Student: The target is ADP-ribosyl-(dinitrogen reductase) hydrolase from Pseudomonadota.

Target sequence: MALVISTKIMAKLKDKHCVTKTEVLQCFSNINGEFLIDSREEHQTDPPSQWFIAETDQGRKLKVVFVFKDGDFFLKTAYPANSTEISIYKNKAQ

Starting nanobody, numbered sequentially like the target: QVQLQESGGGLVQPGGSLRLSCAASGFIVGFSRVNWVRQAPEKGLEWVSAIDGDGGETYYKDSVKGRFTVSRDNAKNTLYLQMNSLKPEDAAQYYCAKTQSQDGRNYYYRGQGTQVTVSS

This is the structural model for those sequences.
């Protein structure tokens, strides 16, 4: 079981979102709720993408998107969650 | 919901060994920093050891280095504390514990603990 982040995704996290691997790991540690399946048609995959919102240890709220495959978590993206996404997560997963 | 359950305590002679287990649910052990702490008679809670998420780097209180080993089995979502060369000062109730950040607050979770007794 590992968090797998490709070189391409690591660059996107750093350059576009200013998110570190440490922050993503903290979010996995601080989850308080379930993973939600991304059911939008343009994002349907096999296995499906899943997402959650949690805080870093410093209180930064991130949306984390991943695919679970073969016992590992493959990160797709992570970025600061907006208020709409936070409300959706609270209502559906918390 | 975060839950932790310790087991594996017992009575052992000085110099003996025990392996404690910490069964976890409601969080992923492999992504979390989890601590072993103990409460000895006439003392408060004392930090003993930790294992970090990612990579699994381990940390130990000086008095247990070389005698105790913390580890985890991610497939079972379980941590272990291997305790060798036990001494009377190691006798305590042992807990595994984690802090979780949620809604701007830090929450502390631990189980009910498991008793380690070292006979003289």
């Amino acid at each position: 079981m590992a968090l797998v982040i490709s070189t391409k995704i690591m660059a996107k996290l750093k350059d576009k979102h200013c998110v570190t691997k440490t922050e993503v790991l903290q979010c996995f540690s601080n989850i308080n709720g379930e993973f939600l399946i991304d059911s939008r048609e343009e994002h349907q995959t096999d296995p499906p993408s899943q997402w959650f919102i949690a805080e870093t240890d410093q209180g930064r709220k991130l949306k984390v998107v991943f695919v679970f495959k073969d016992g590992d978590f493959f990160l797709k993206t992570a970025y600061p969650a907006n208020s709409t996404e936070i409300s959706i997560y609270k209502n559906k997963a918390q | 919901q975060v839950q932790l359950q310790e087991s594996g305590g017992g009575l052992v002679q000085p110099g003996g060994s025990l392996r404690l287990s910490c069964a976890a649910s409601g969080f992923i052990v492999g992504f979390s920093r989890v601590n072993w702490v103990r409460q000895a008679p006439e003392k408060g809670l004392e930090w003993v050891s930790a294992i970090d998420g990612d990579g699994g780097e381990t940390y130990y209180k000086d008095s247990v280095k070389g005698r105790f080993t913390v580890s985890r089995d991610n497939a079972k979502n379980t941590l272990y504390l291997q305790m060798n060369s036990l001494k009377p000062e190691d006798a305590a109730q042992y807990y595994c514990a984690k802090t979780q950040s949620q809604d701007g607050r830090n929450y502390y979770y631990r189980g009910q603990g498991t008793q380690v007794t070292v006979s003289s």

All structures and binding outcomes here are computed predictions, not assay results.

Could the binder replacements S101R and Y108E boost predicted binding?

Tutor: No, predicted binding stays about level, and the start remains the running best. In CDR3, S101 has a backbone hydrogen bond to target N30. R101 instead rests against target N30 and D57, forms a salt bridge with E55 and bonds to the T56 backbone. Position 108 makes no lasting contact either way. Binder S32 and Y109 gain hydrogen bonds while Q100 and Q102 lose theirs, so the changes may cancel.

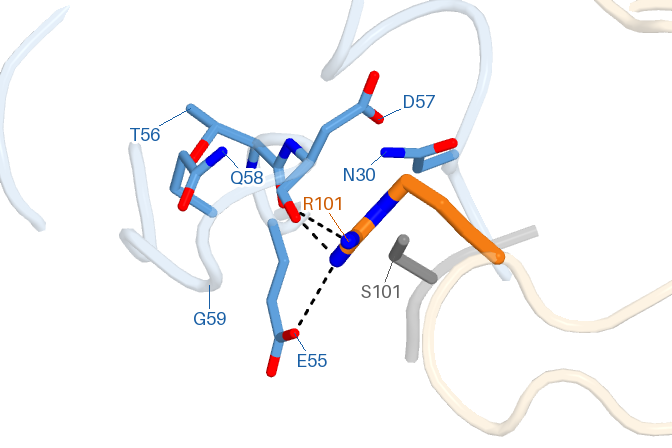
S101R near target N30, E55, T56 and D57, with the old side chain gray, the new one orange and target residues blue. Only one of the repeated predictions is pictured each time, with dashes for its possible hydrogen bonds; the text follows the consensus of the predictions, so the two can differ.

Student: Should Q102Y with D103Y be considered a gain-of-binding candidate?

Tutor: No, the predicted effect is neutral. Y102 still lies against target N32 but loses glutamine's hydrogen bond. Y103 keeps the backbone bond to target E55 and trades a salt bridge with target K61 for a hydrogen bond to Q94.

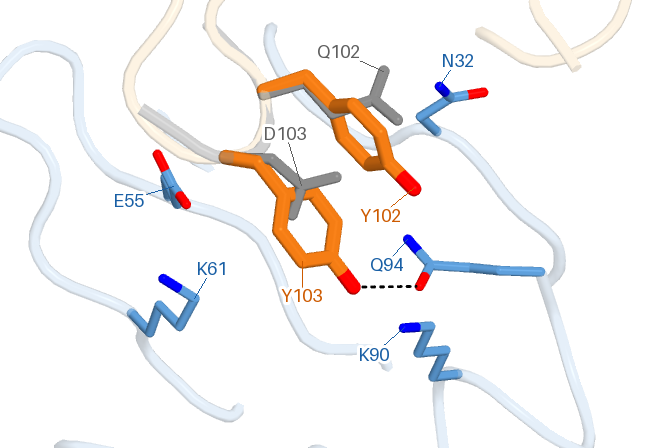
Q102Y and D103Y near target N32, E55, K61 and Q94.

Student: For S101E, which way does binding move, if at all?

Tutor: Downward: predicted binding deteriorates. Serine's backbone bonds to target N30, whereas the glutamate candidate cannot be placed reliably. A negative charge may be unwelcome so near target E55 and D57.

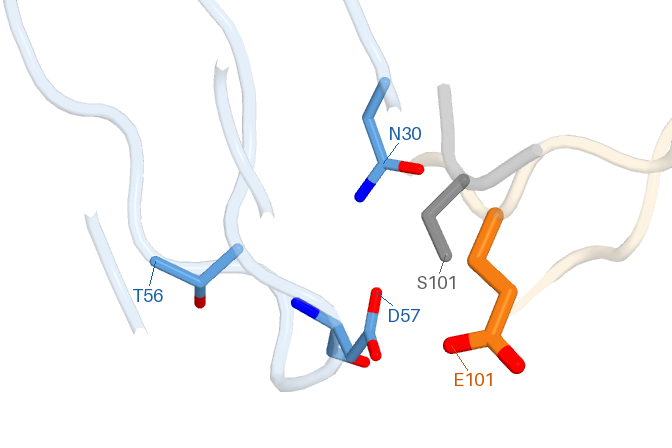
S101E near target N30, T56 and D57.

Student: Should F31Y with Q102T bind worse than the running best?

Tutor: Yes, it is predicted to bind worse. Binder F31, in CDR1, nestles among target M1, A2, L3, F28 and F73, and binder Q102 bonds to target N32. The candidate has no dependable binding geometry. Tyrosine's hydroxyl may suit that nonpolar patch poorly, but either replacement could be responsible.

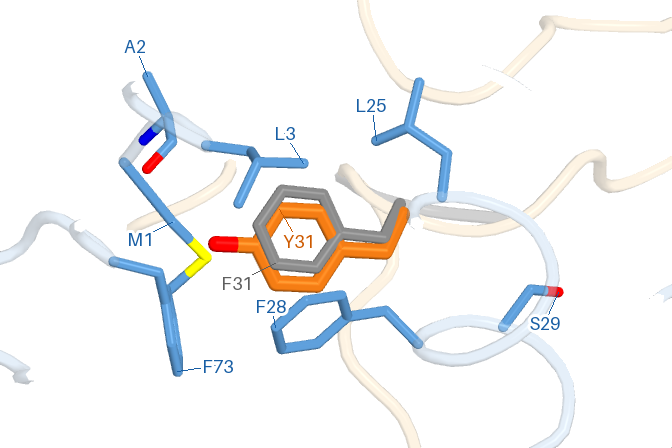
F31Y laid onto the earlier design's pose, near target M1, L3, F28 and F73.

Student: Could F31S with D103Q strengthen binding?

Tutor: No, it is predicted to weaken binding, and no trustworthy complex emerges. Serine removes the ring that fills the nonpolar patch, while glutamine removes the charge that pairs with target K61. The ring seems the likelier cause, since an earlier candidate tolerates tyrosine at 103.

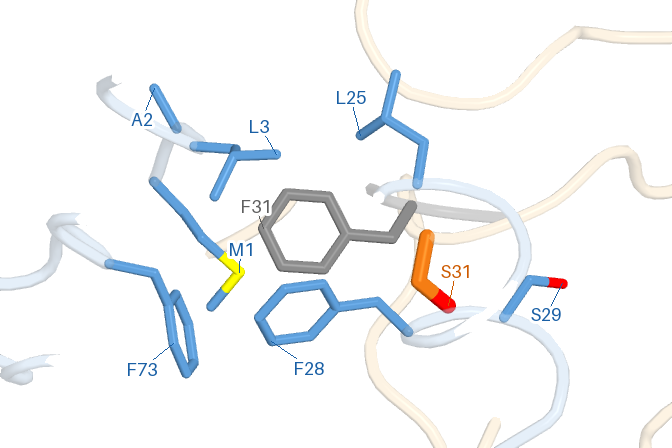
F31S laid onto the earlier design's pose, near target A2, L3, F28 and F73.

Student: Does G30V with D103R count as a gain of binding?

Tutor: Yes, it gains predicted binding and becomes the running best. In CDR1, V30 leans on target M1, where glycine has no stable contact, although binder I28 lets go of M1. R103 keeps the backbone bond to target E55, shedding both aspartate's like-charge encounter with E55 and its salt bridge to target K61. Binder K98 also adds a hydrogen bond to target S29. This pair cannot show which replacement matters.

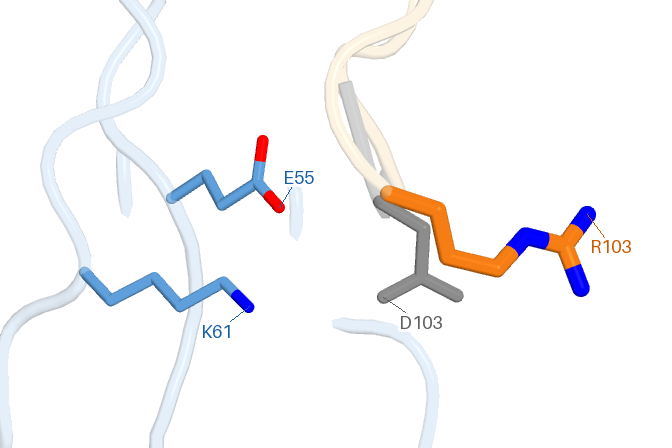
D103R near target E55 and K61.

Student: What is the direction of any change with S101R and Y107R?

Tutor: Upward: predicted binding improves, and both join the running best. R101 retains the backbone bond to target N30, lays its long side chain against N30, E55 and D57, and forms a salt bridge with E55. Position 107 has no persistent contact before or after, and binder Q102 loses its bond to target N32. Positive charge plausibly suits this acidic patch, but S101R brings no gain alongside Y108E, so it cannot take sole credit.

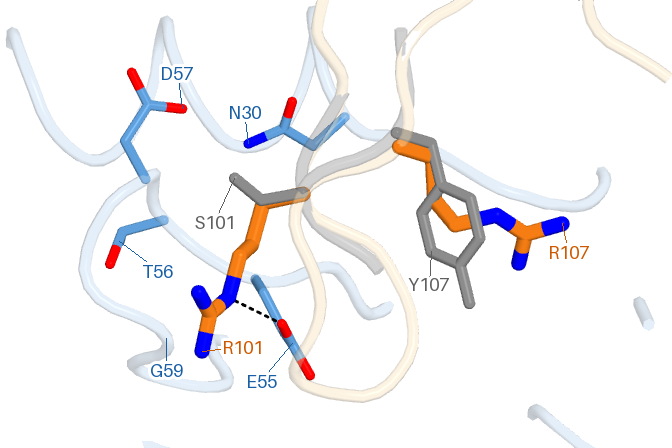
S101R and Y107R, shown with target N30, E55 and D57.

Student: Would S32H be expected to bind worse than the running best?

Tutor: Yes, far worse in the predictions. Binder S32, in CDR1, hydrogen-bonds to target S29, and with histidine no convincing arrangement is found. The ring may be too bulky for a spot where a small hydroxyl fits.

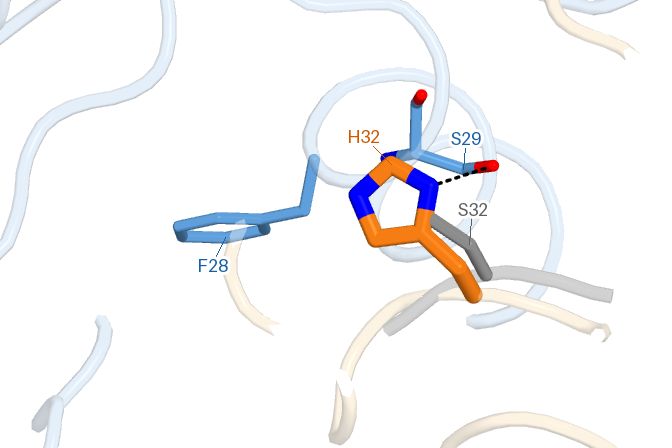
S32H near target F28 and S29.

Student: Could F31H with K98L boost binding?

Tutor: No, predicted binding falls greatly, and the binder's placement is uncertain. Histidine puts a more polar ring where F31 meets target A2, L3, L25, F28 and F73. In CDR3, leucine cannot reproduce lysine's hydrogen bonds to the backbone and side chain of target S29. Either loss could explain the drop.

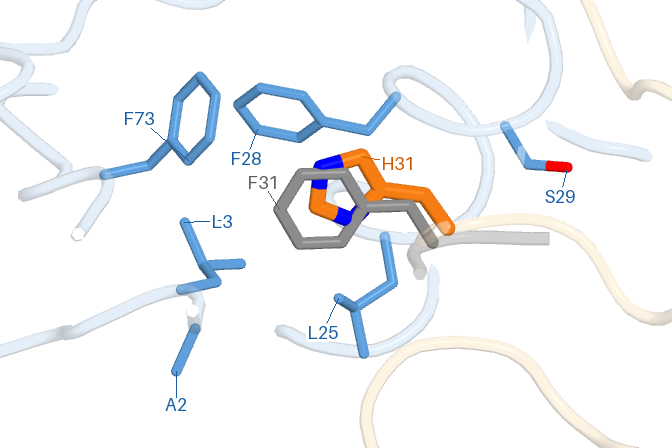
F31H laid onto the earlier design's pose, near target L3, L25, F28 and F73.

Student: Should S32T with D54H be considered a gain-of-binding candidate?

Tutor: No, it loses predicted binding. T32 only grazes target S29, where serine makes a hydrogen bond, and binder K98 loses its bond to that residue's side chain too. In CDR2, position 54 rests on target L25 as either aspartate or histidine. Disturbed bonding around S29 is a plausible cause, though D54H may contribute.

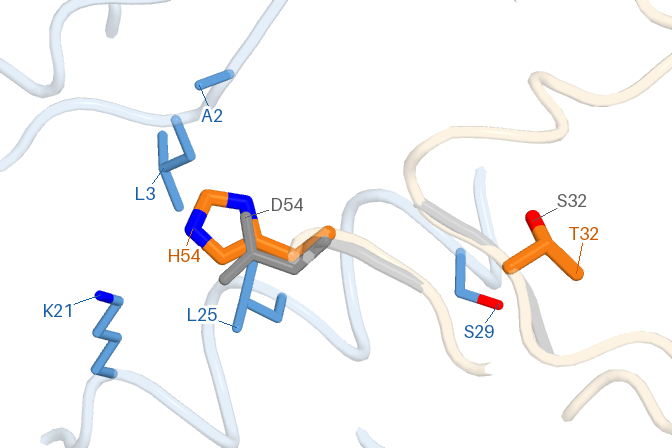
S32T and D54H near target L3, K21, L25 and S29.

Student: For K98R with Q102H, which way does binding go?

Tutor: No directional change is predicted, so neither is kept. Arginine, another long, positive hydrogen-bond donor, preserves lysine's bonds to target S29. H102 sits against target N32 as glutamine does. Binder I28 loses touch with target F35 at no apparent cost.

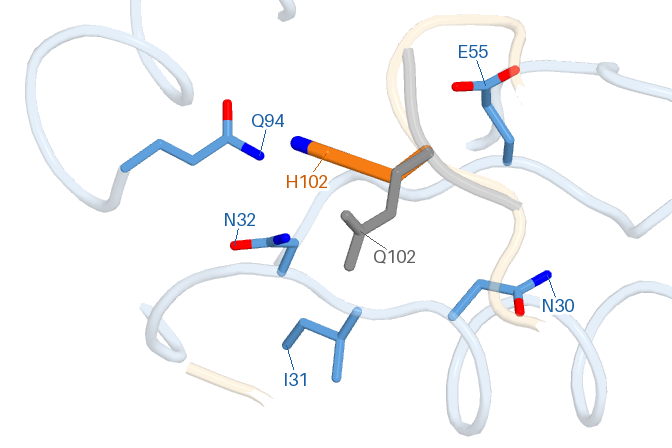
Q102H near target N30, I31 and N32.

Student: Should F31D with R101T bind worse than the running best?

Tutor: Yes, it is expected to bind far worse, and no reliable complex is modelled. Aspartate would put a charge into the nonpolar patch that F31 occupies, while threonine gives up arginine's reach and its salt bridge to target E55. Their separate costs are unknown.

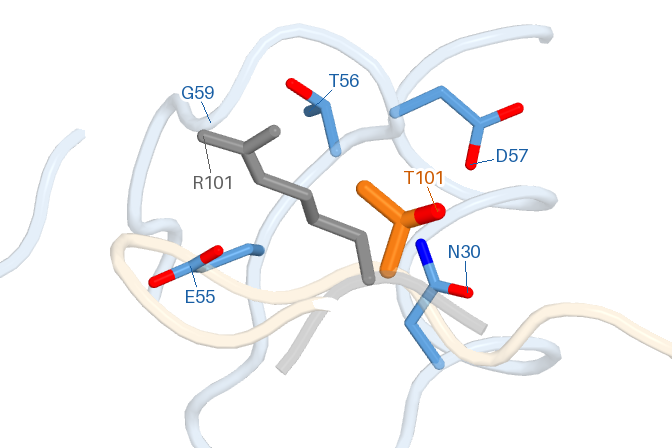
R101T laid onto the earlier design's pose, near target N30, E55 and D57.

Student: Could K98N with Q100S improve binding?

Tutor: No, it is expected to weaken binding sharply. In the running best, K98 bonds to target S29, and Q100 to the backbone of target N30 and I31. The shorter side chains may not reach those partners, though the candidate's structure is too uncertain to tell.

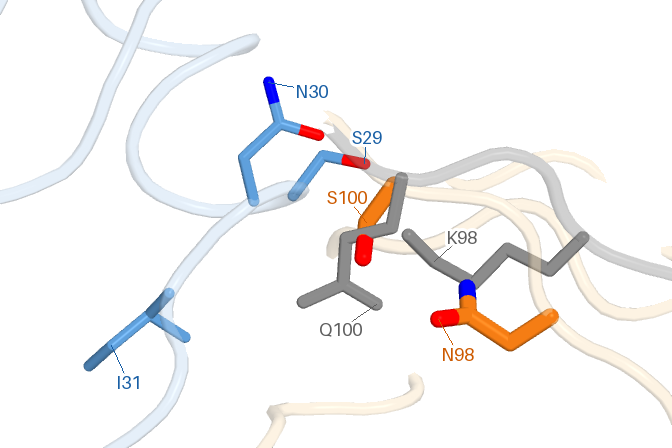
K98N and Q100S near target S29, N30 and I31.

Student: Is K98P with Q102R a gain-of-binding candidate?

Tutor: No, it loses a great deal of predicted binding and has no settled position on the target. Proline cannot supply lysine's bonds to target S29 and may distort the base of CDR3. Arginine might also upset the contact that Q102 makes with target N32.

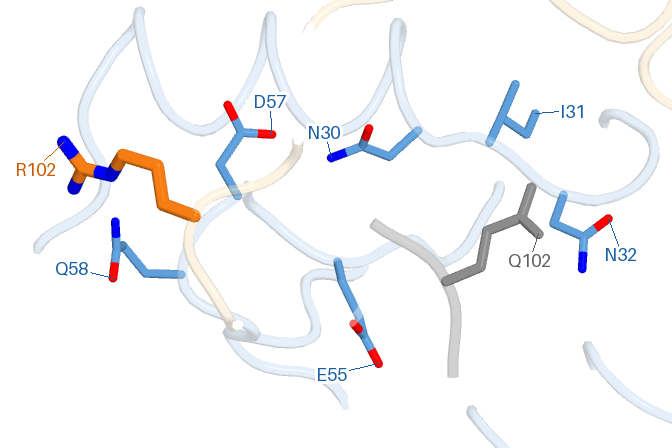
Q102R laid onto the earlier design's pose, near target N30, I31 and N32.

Student: In which direction, if any, do Q100S and R101Q shift binding?

Tutor: Neither: predicted binding is about the same, and the running best stands. S100 gives up glutamine's hydrogen bonds and merely brushes target S29 and N30. Q101 keeps the backbone bond to N30, replaces the E55 salt bridge with a hydrogen bond, and lies along target E55, T56, D57 and G59. Binder S32 loses its bond, but new ones from binder F31 and Q102 may compensate. So charge at 101 appears dispensable, and K98N looks the likelier culprit in the earlier pairing with Q100S.

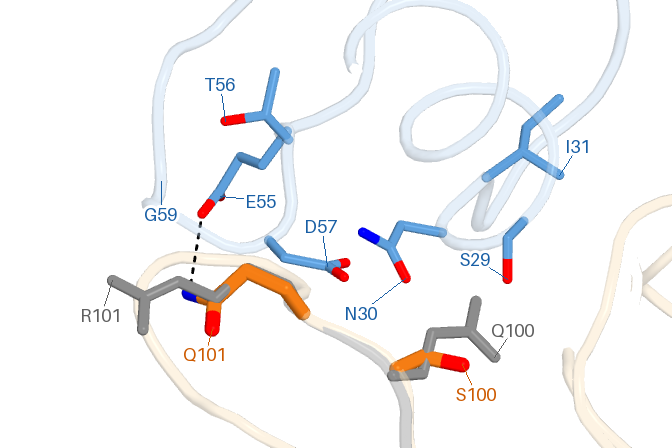
Q100S and R101Q near target S29, N30, E55 and D57.

Student: Should T99K bind worse than the running best?

Tutor: No, it is predicted to bind far better, and it becomes the running best. This CDR3 position hardly reaches target N30 as either threonine or lysine. Hydrogen bonds to the backbone of target N30 and I31 pass from binder Q100 to Q102, and binder I28 shifts from target F35 to F28. Lysine may reshape the loop or add favorable charge, but the contacts do not explain so large a gain.

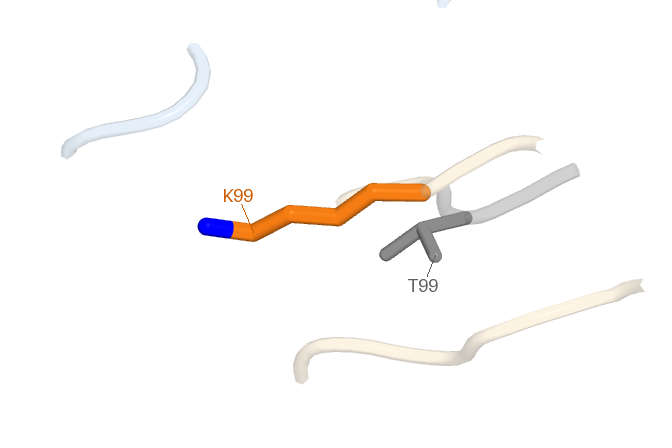
T99K, with no target residue close enough to be drawn.

Student: Could R103D boost binding?

Tutor: No, binding is expected to stay about level, so arginine remains. Both residues bond to target E55 through their own backbone, which may be why reversing the charge matters so little. This hints that G30V contributes to the earlier gain with D103R, although the surrounding sequence now differs.

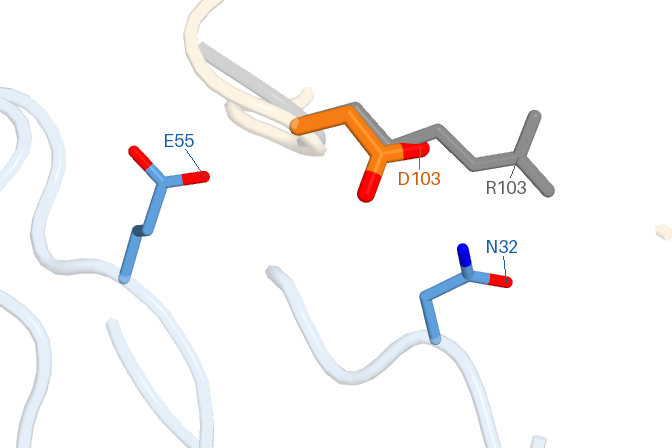
R103D near target N32 and E55.

Student: Which design is best overall?

Tutor: The one carrying G30V, T99K, S101R, D103R and Y107R. It is predicted to bind far better than the start, with a confidently modelled interface.

Its sequence: QVQLQESGGGLVQPGGSLRLSCAASGFIVVFSRVNWVRQAPEKGLEWVSAIDGDGGETYYKDSVKGRFTVSRDNAKNTLYLQMNSLKPEDAAQYYCAKKQRQRGRNRYYRGQGTQVTVSS

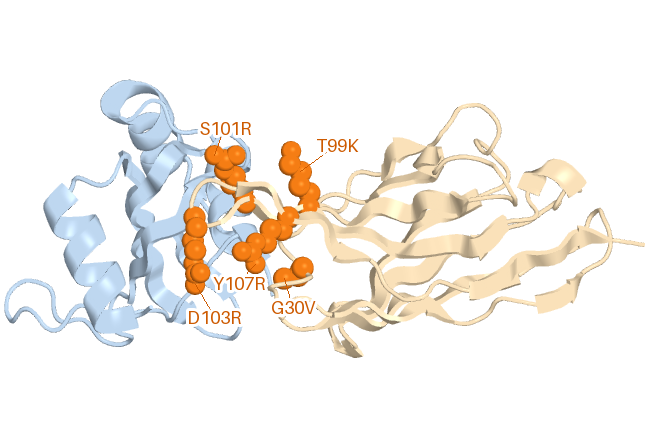
The whole final complex, with the target pale blue, the binder pale orange and side chains that differ from the start as orange spheres.

Student: What does this target want from a binder?

Tutor: The predictions favor a nonpolar anchor beside closely fitted hydrogen bonds. Binder F31 fills the patch of target A2, L3, L25, F28 and F73, flanked by binder I28 and V30, while binder D54 pairs with target K21. Target S29 is best served by a small serine at binder position 32 and a long, positive donor, lysine or arginine, at 98.

Further along CDR3, they favor lysine over threonine at 99, and a long donor at 101 facing target E55: arginine, or glutamine when paired with Q100S. Binder Q102 holds the backbone of target N30 and I31, and positions 103 and 104 meet E55 through their backbones. Both 102 and 103 tolerate some variety.

The predictions argue against glutamate at 101 and histidine at 32. On the evidence of paired replacements, they also disfavor threonine at 32, more polar residues at 31, and residues at 98 that cannot keep the bonds to target S29.